Researcher: This site mixes exposed hydrocarbon with acidic and basic side chains, so a binder must cover greasy surface while accommodating the charges beside it. The target is 30S ribosomal protein S6e from unclassified Diapherotrites, and the binder is a nanobody, numbered sequentially rather than by an antibody scheme.

Target: MIVNLANPKTKKTYNVKTEGLVFIGRKLGETVDLNVINLKGEGQITGGSTKTGSPMVPFVTGSIQKKVLLSKGLAFKSRFKGEKKRRTVFGNTINEKVEQVNMKIVKIDHSVNLDELFPQKKKEEKK

Starting nanobody: QVQLVESGGGLVQAGGSLRLSCAASGRTDSINVMGWFRQAPGKERDIVAAIYWNDGSTYYADSVKGRFTISRDNAKNTVYLQMNSLKPEDTAVYYCNAAFPDPRTYRVVESWGQGTQVTVSS

Predicted starting complex, target first:
């Protein structure tokens, strides 16, 4: 499982590789103790996706995959006004099928150096 | 490294009960969460229950809510799964799992037990 951990104060995002067990049963919008990934702080779950790429949505309860009709919104870019498209989504509760979790930092202890712990990727070369 | 040893599996009649145990050994001081997974023949390994070490919060799969209880012994780094009102569909190999950080890299790693068979006959 990959956690995309965003710091709203520095506007930086970190890729944290972790095991899915640490977030099983947590829901979209929930604030969780980051101690489960060995960080002194708190983070809010803002999104996620399954191994098959299905996005998590807040309006489907549980850890279930479901086809829903979507208009403009999450994980859906409409081609014209009023377009609806059937999309496979995942519910609001993390289970073992979730591959990525998006989080924003709510609190982080001064002792935590995220840049040292999770070095930023090299910029892609333009050649 | 953390090593996990399951015990308590066996054969039981439908409606019966079993208690599984998972003892953690090795570098257990940093365990963040432990849980139980199960795998029936021809199926993927699915979450059953989990317990968080820091706040004691629990998770249960919908198929076991109200029948199974996960608990821990803080002093022994041991997790229990009390399985009541067992059904034939609960038949599976049950695996203990623990997640813990590597203190040098701050990466989270996991360990799995060997599995213990639970068989529920009708």
């Amino acid at each position: 499982m990959i956690v995309n951990l965003a710091n709203p104060k520095t506007k930086k995002t970190y890729n944290v590789k972790t095991e899915g067990l640490v977030f099983i049963g947590r829901k979209l919008g929930e604030t969780v103790d980051l101690n489960v990934i060995n960080l002194k702080g708190e983070g809010q779950i803002t999104g996620g996706s399954t191994k098959t790429g299905s996005p998590m949505v807040p309006f489907v309860t549980g850890s279930i995959q479901k086809k829903v009709l979507l208009s403009k919104g999450l994980a859906f870019k409409s081609r014209f006004k009023g377009e609806k498209k059937r999309r496979t989504v995942f519910g609001n509760t993390i289970n073992e099928k979730v591959e990525q979790v998006n989080m924003k930092i709510v609190k982080i202890d001064h002792s935590v150096n995220l840049d040292e712990l999770f070095p930023q990727k090299k910029k892609e070369e333009k050649k | 490294q953390v090593q996990l040893v399951e015990s308590g599996g066996g054969l039981v009649q439908a409606g019966g009960s079993l208690r599984l145990s998972c003892a953690a050994s090795g570098r257990t001081d940093s365990i963040n969460v432990m849980g139980w997974f199960r795998q029936a023949p021809g199926k993927e390994r699915d979450i059953v229950a989990a317990i968080y070490w820091n706040d004691g919060s629990t998770y249960y799969a919908d198929s076991v809510k109200g029948r199974f209880t996960i608990s821990r012994d803080n002093a022994k780094n041991t997790v229990y799964l009390q399985m009541n009102s067992l059904k034939p569909e609960d038949t599976a190999v049950y695996y203990c799992n623990a997640a813990f950080p590597d203190p040098r890299t701050y990466r989270v790693v996991e360990s799995w037990g060997q599995g213990t068979q639970v068989t529920v006959s009708s």

Modeller: All structures and binding effects here are computed estimates, not measurements. At the start, binder Val33, Phe37, Asn97 and Ala99 surround the target's helical Leu21. Binder Ile47 and Tyr59 rest on target Ile24, while CDR3 reaches target Glu19 and Asn38.

Researcher: How does N32L, in CDR1, rank against the starting design?

Modeller: Far above it in predicted binding. Binder Asn32 touches target Val36 and hydrogen-bonds to its backbone. Leucine gives that up to lie against target Val22 and Asn35, while binder Tyr106 leaves target Asn38. Covering the valine with hydrocarbon probably outweighs the lost bond. This variant becomes the current lead.

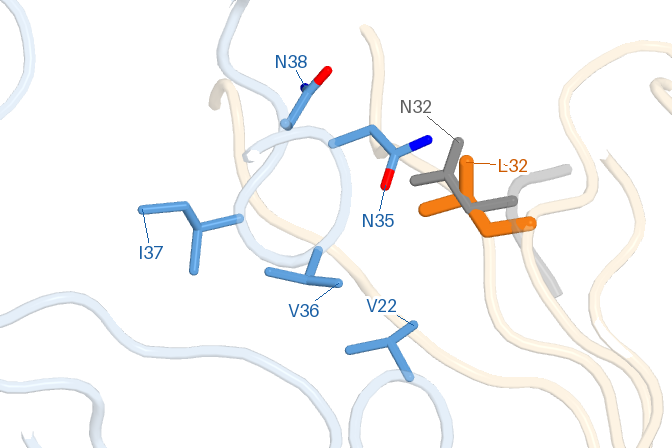
N32L near target Val22 and Asn35 to Asn38, with the old side chain gray, the new one orange and target residues blue. These views use one predicted model apiece and draw its polar contacts as dashes; only those that persist from model to model count as bonds in the text.

Researcher: Does A50I, in CDR2, retain, exceed or fall short of the lead's binding?

Modeller: It is predicted to fall far short. Binder Ala50 only grazes target Leu21 and Ile24. Isoleucine presses on Ile24, and binder Tyr106 trades contact with target Leu117 for a backbone hydrogen bond to Asn38. However, binder Ile47 loses its backbone bond to target Glu96, suggesting that the bulk displaces its neighbours. Alanine stays.

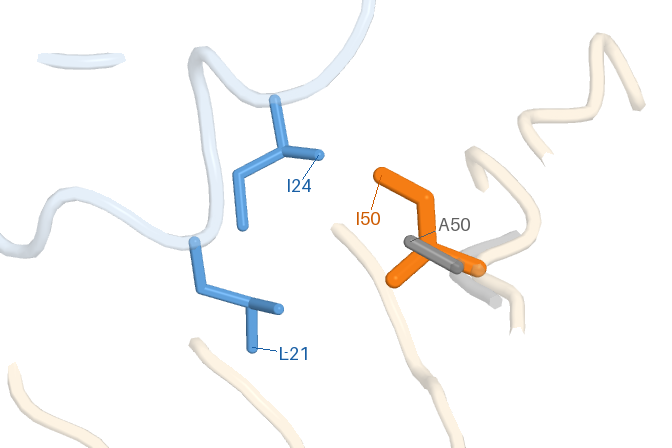
A50I beside target Leu21 and Ile24.

Researcher: How does the E110S variant, altered in CDR3, bind?

Modeller: More tightly than the lead, in the prediction. Binder Glu110 puts a negative charge against target Glu19. Serine keeps the contact and offers a hydrogen bond, which plausibly suits the carboxylate better. The swap joins N32L in the lead.

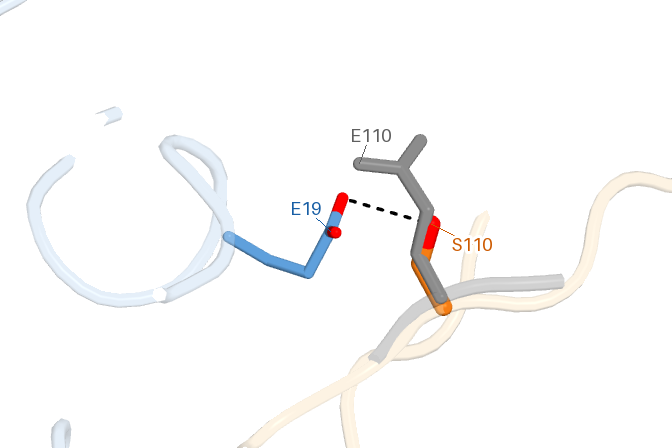
E110S beside target Glu19.

Researcher: Would Y52R, in CDR2, be a step backward?

Modeller: No, a predicted step forward. Binder Tyr52 touches target Val22 and Arg26 and hydrogen-bonds to the backbone of Val22 and Ile24. Arginine keeps only the Arg26 contact and brings like charges together. Guanidinium groups can stack, but the contacts do not really explain the gain. The lead now carries N32L/Y52R/E110S.

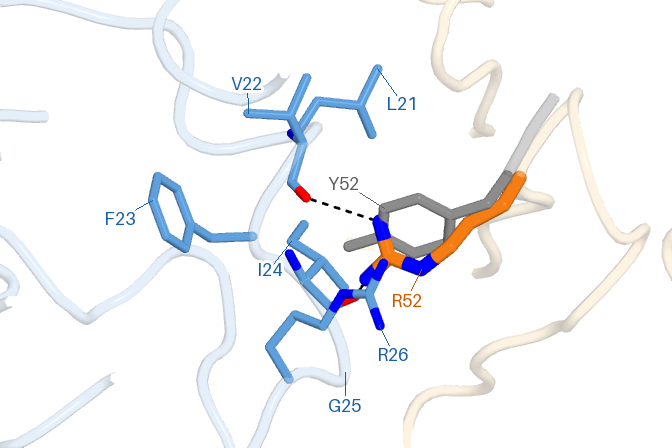
Y52R alongside target Leu21 through Arg26.

Researcher: Does G35F, in CDR1, weaken or strengthen binding?

Modeller: It greatly weakens modelled binding. Binder Gly35 scarcely reaches target Leu21. Phenylalanine does reach it, and binder Tyr106 picks up target Phe118, but binder Val33 loses Leu21 and Leu32 loses target Val22. The ring probably occupies space the target needs, so glycine stays.

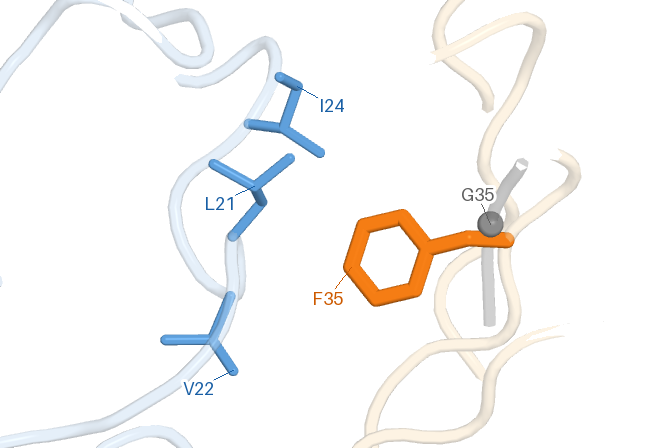
G35F near target Leu21, Val22 and Ile24.

Researcher: Where does P101T, in CDR3, rank?

Modeller: Level with the lead in predicted binding. Binder Pro101 just brushes target Asn38. Threonine sits more closely against it, and the binder's Tyr106 backbone gains a hydrogen bond to Asn38, without evident benefit. The lead keeps proline.

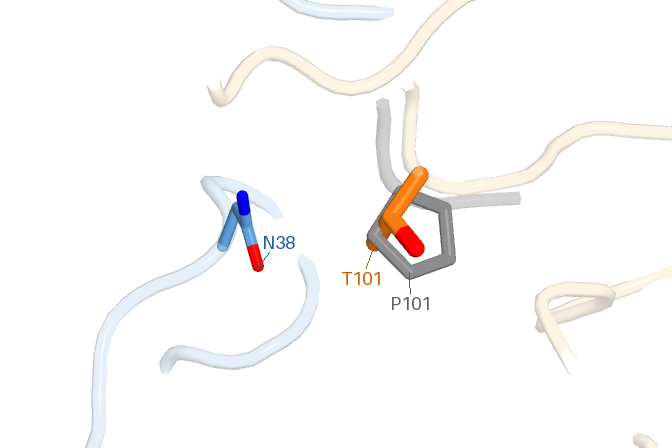
P101T beside target Asn38.

Researcher: Does P101S match, exceed or fall short of the lead?

Modeller: It is expected to match it. Serine replaces proline's glancing contact with a hydrogen bond to target Asn38. That bond may merely replace one with water, and the swap is not kept.

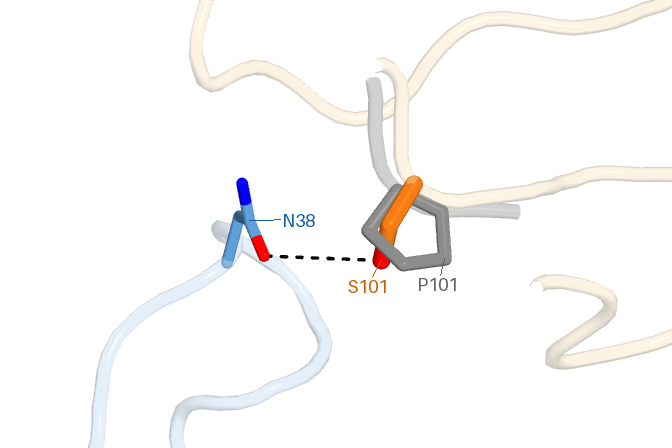
P101S beside target Asn38.

Researcher: How does the S110D variant bind?

Modeller: About as well as the lead, by prediction. Aspartate still touches target Glu19 but replaces serine's hydrogen bond with a like-charge pairing. So removing negative charge cannot be the whole reason serine improves on glutamate. Serine stays.

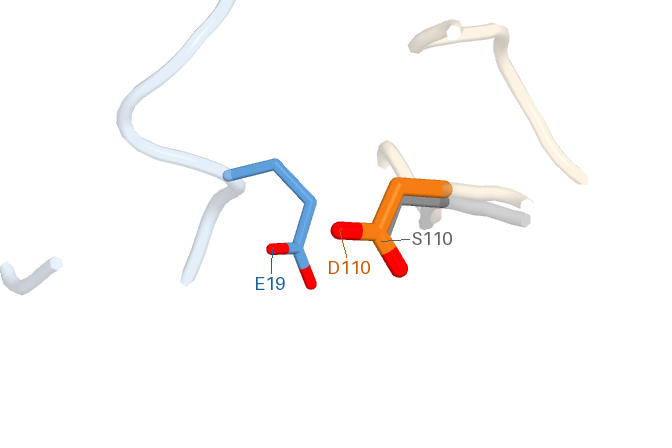
S110D beside target Glu19.

Researcher: Would P101D set the binder back?

Modeller: No, in the model it stands still. Aspartate skims target Asn35 and Asn38, much as proline skims Asn38. This position seems peripheral enough to leave a charge in water. The lead is unchanged.

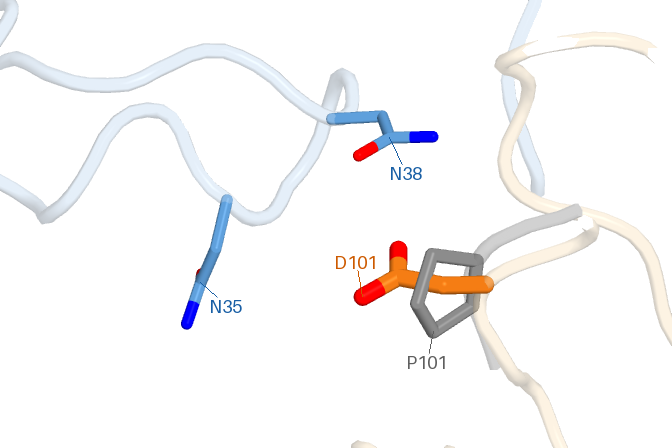
P101D near target Asn35 and Asn38.

Researcher: Does V108R, in CDR3, strengthen or weaken binding?

Modeller: It sharply weakens predicted binding. Binder Val108 nestles against target Glu19, Ile37 and Asn38. Arginine instead lies along Val22, Val36 and Asn38, hydrogen-bonding to Asn38 and the Asn35 backbone. Binder Leu32 and Val33 both lose Val22, and Leu32 also loses Asn35. The long side chain apparently intrudes on CDR1's territory, so valine stays.

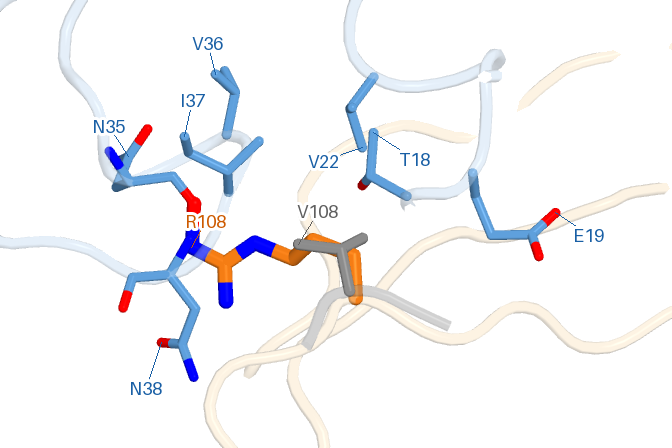
V108R among target Glu19, Val22 and Asn35 to Asn38.

Researcher: How does S110Q rank?

Modeller: Its computed binding is level with the lead's. Glutamine touches target Glu19 and Gly20, and the hydrogen bond to Glu19 now involves backbone. Binder Asn97 and Ala99 leave target Leu21, with Ala99 moving to Gly20. Binder Ile47 shifts from target Ile24 to Leu21, and Ala50 takes up Ile24. These exchanges seem to cancel, and serine remains.

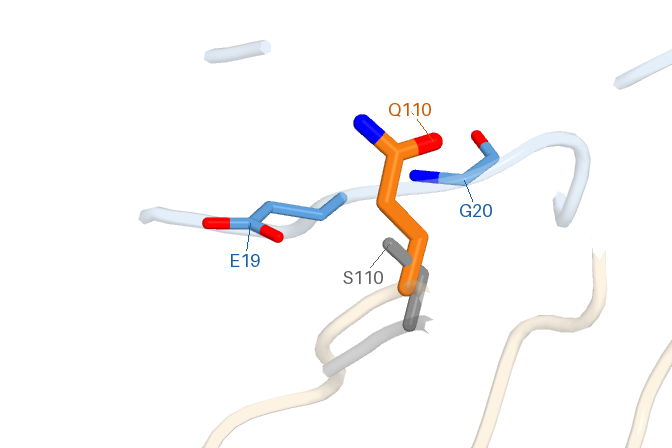
S110Q near target Glu19 and Gly20.

Researcher: Does N97Y, in CDR3, retain, exceed or fall short of the lead's binding?

Modeller: It falls far short in the prediction. Tyrosine rests on target Leu21, as binder Asn97 does, and adds a hydrogen bond to target Glu19. Yet binder Ala99 loses Leu21, and Ile47 loses its backbone bond to target Glu96. Crowding is a likely cause, and asparagine stays.

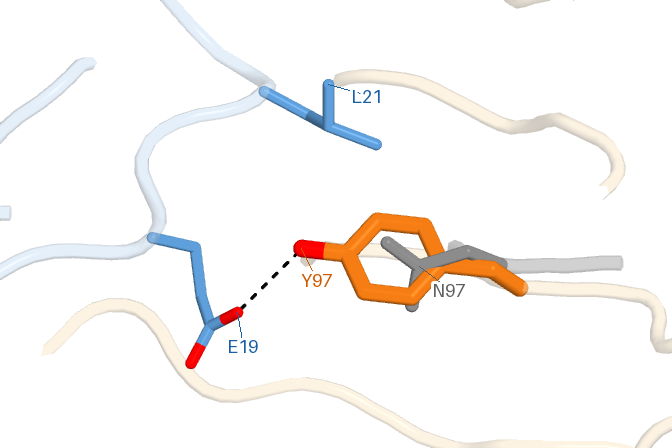
N97Y near target Glu19 and Leu21.

Researcher: How does the S110N variant compare?

Modeller: It is modelled to bind much more weakly. Like serine, asparagine touches target Glu19 and hydrogen-bonds to it. The contacts leave the drop unexplained, especially since aspartate and glutamine are tolerated. The lead keeps serine.

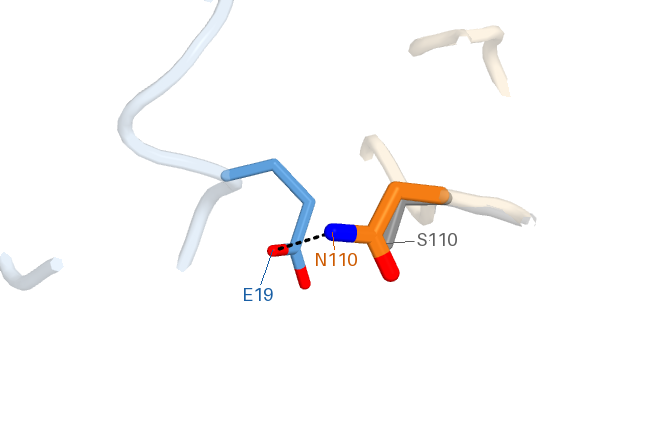
S110N beside target Glu19.

Researcher: Would R52I be a step backward?

Modeller: Yes, predicted binding worsens greatly. Binder Arg52 lies against target Arg26, whereas isoleucine hardly reaches Arg26 or Val22. Binder Leu32 slides from target Val22 and Asn35 to Val36, and Tyr59 loses its hydrogen bond to target Ser63, although the Tyr106 backbone gains one to Asn38. Reach may matter here, since both tyrosine and arginine span the gap. Arginine stays.

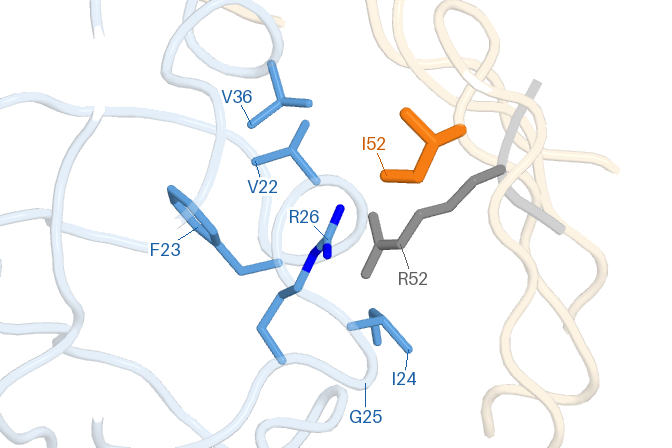
R52I near target Val22 through Arg26 and Val36.

Researcher: Does R107Q, in CDR3, weaken or strengthen binding?

Modeller: Neither; predicted binding holds steady. Binder Arg107 leans on target Lys17, while glutamine leaves it and faintly touches target Asn38. The lysine contact appears dispensable, but the swap gains nothing and is not kept.

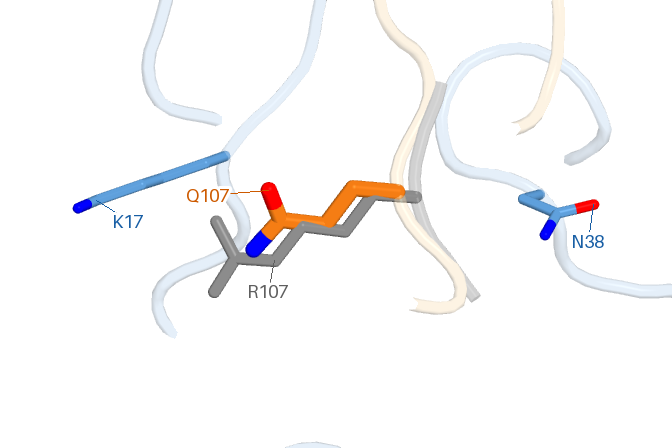
R107Q near target Lys17 and Asn38.

Researcher: Where does N97W rank?

Modeller: Below the lead in predicted binding. Tryptophan keeps asparagine's contact with target Leu21, but binder Val33 and Ala99 lose theirs. Binder Ala99 and Val108 gain target Val22, and Val108 pairs backbones with Glu19, perhaps softening the loss. As with tyrosine, a large ring seems to disturb the fit around Leu21. Asparagine remains.

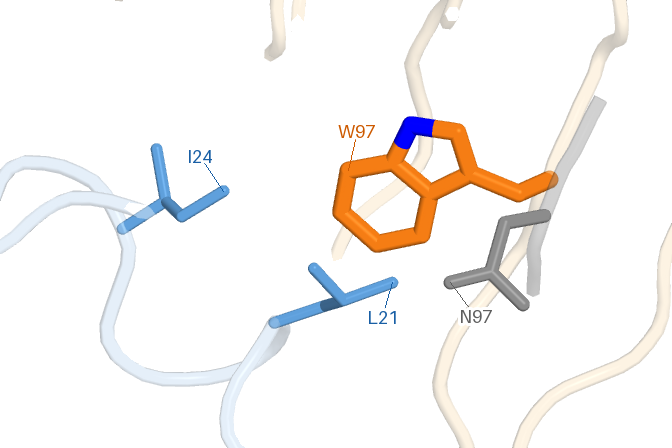
N97W near target Leu21 and Ile24.

Researcher: Does L32H keep, exceed or fall short of the lead's binding?

Modeller: It is expected to fall short. Histidine still touches target Val22 and replaces leucine's packing on Asn35 with a hydrogen bond to that residue's backbone. Binder Ile47 loses target Ile24, and Val108 loses target Asn38. Both polar residues seen here trail leucine, suggesting that this spot prefers hydrocarbon. Leucine stays.

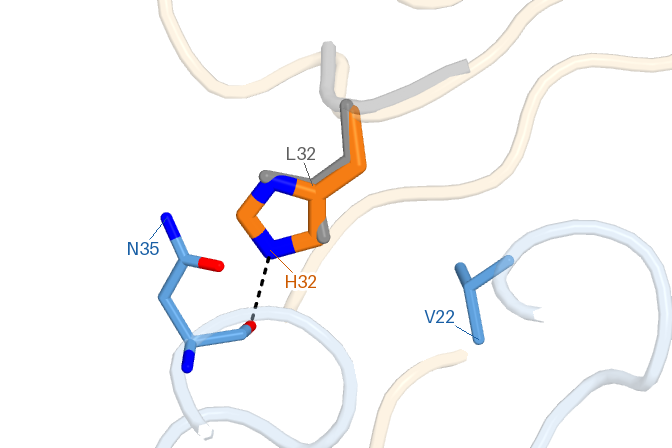
L32H beside target Val22 and Asn35.

Researcher: How does the S110R variant bind?

Modeller: More weakly than the lead, as modelled. Arginine replaces serine's hydrogen bond with a salt bridge to target Glu19 and extends onto Leu21, which binder Asn97 loses. Binder Tyr59 gains packing on target Ser63, and the Tyr106 backbone bonds to Asn38. Intrusion near Leu21 may offset the charge pairing, though glutamine rearranges that area without penalty. Serine stays.

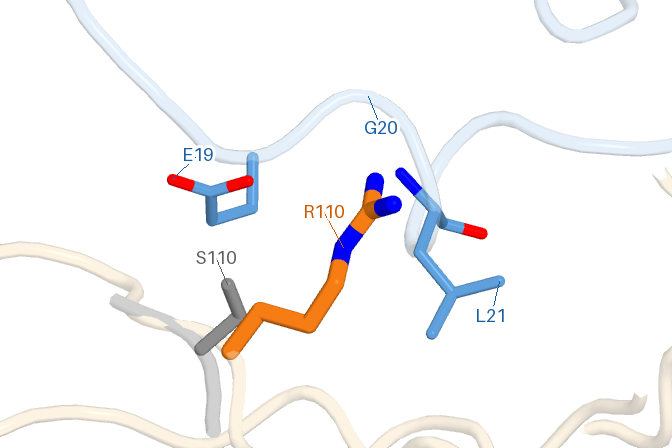
S110R near target Glu19, Gly20 and Leu21.

Researcher: Which design comes out best overall?

Modeller: N32L/Y52R/E110S, which has a confidently modelled interface and is predicted to bind far better than the start.

Its sequence: QVQLVESGGGLVQAGGSLRLSCAASGRTDSILVMGWFRQAPGKERDIVAAIRWNDGSTYYADSVKGRFTISRDNAKNTVYLQMNSLKPEDTAVYYCNAAFPDPRTYRVVSSWGQGTQVTVSS

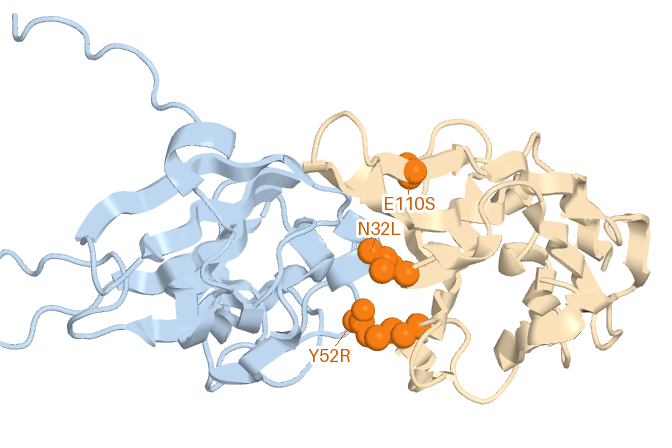
The final complex, with the target pale blue, the binder pale orange and side chains that differ from the start as orange spheres.

Researcher: What does this target want from a binder?

Modeller: The predictions favor close, uncrowded cover of target Leu21, Val22 and Ile24. Binder Val33, Phe37, Ile47, Tyr59 and Ala99 supply much of it, though none is swapped here. On the binder, they favor aliphatic leucine at 32, compact valine at 108, and keeping Gly35, Ala50 and Asn97 small. Position 52 seems to need a side chain long enough to meet target Arg26, with arginine best among those tried. Opposite target Glu19, position 110 takes serine, aspartate or glutamine about equally, while glutamate, arginine and especially asparagine fare worse. Positions 101 and 107 look forgiving.

The main thing to avoid is added bulk around the hydrophobic patch, where new contacts tend to cost existing ones. Nor is a hydrogen bond or salt bridge enough to justify a swap, since several variants gain one and still lose predicted affinity.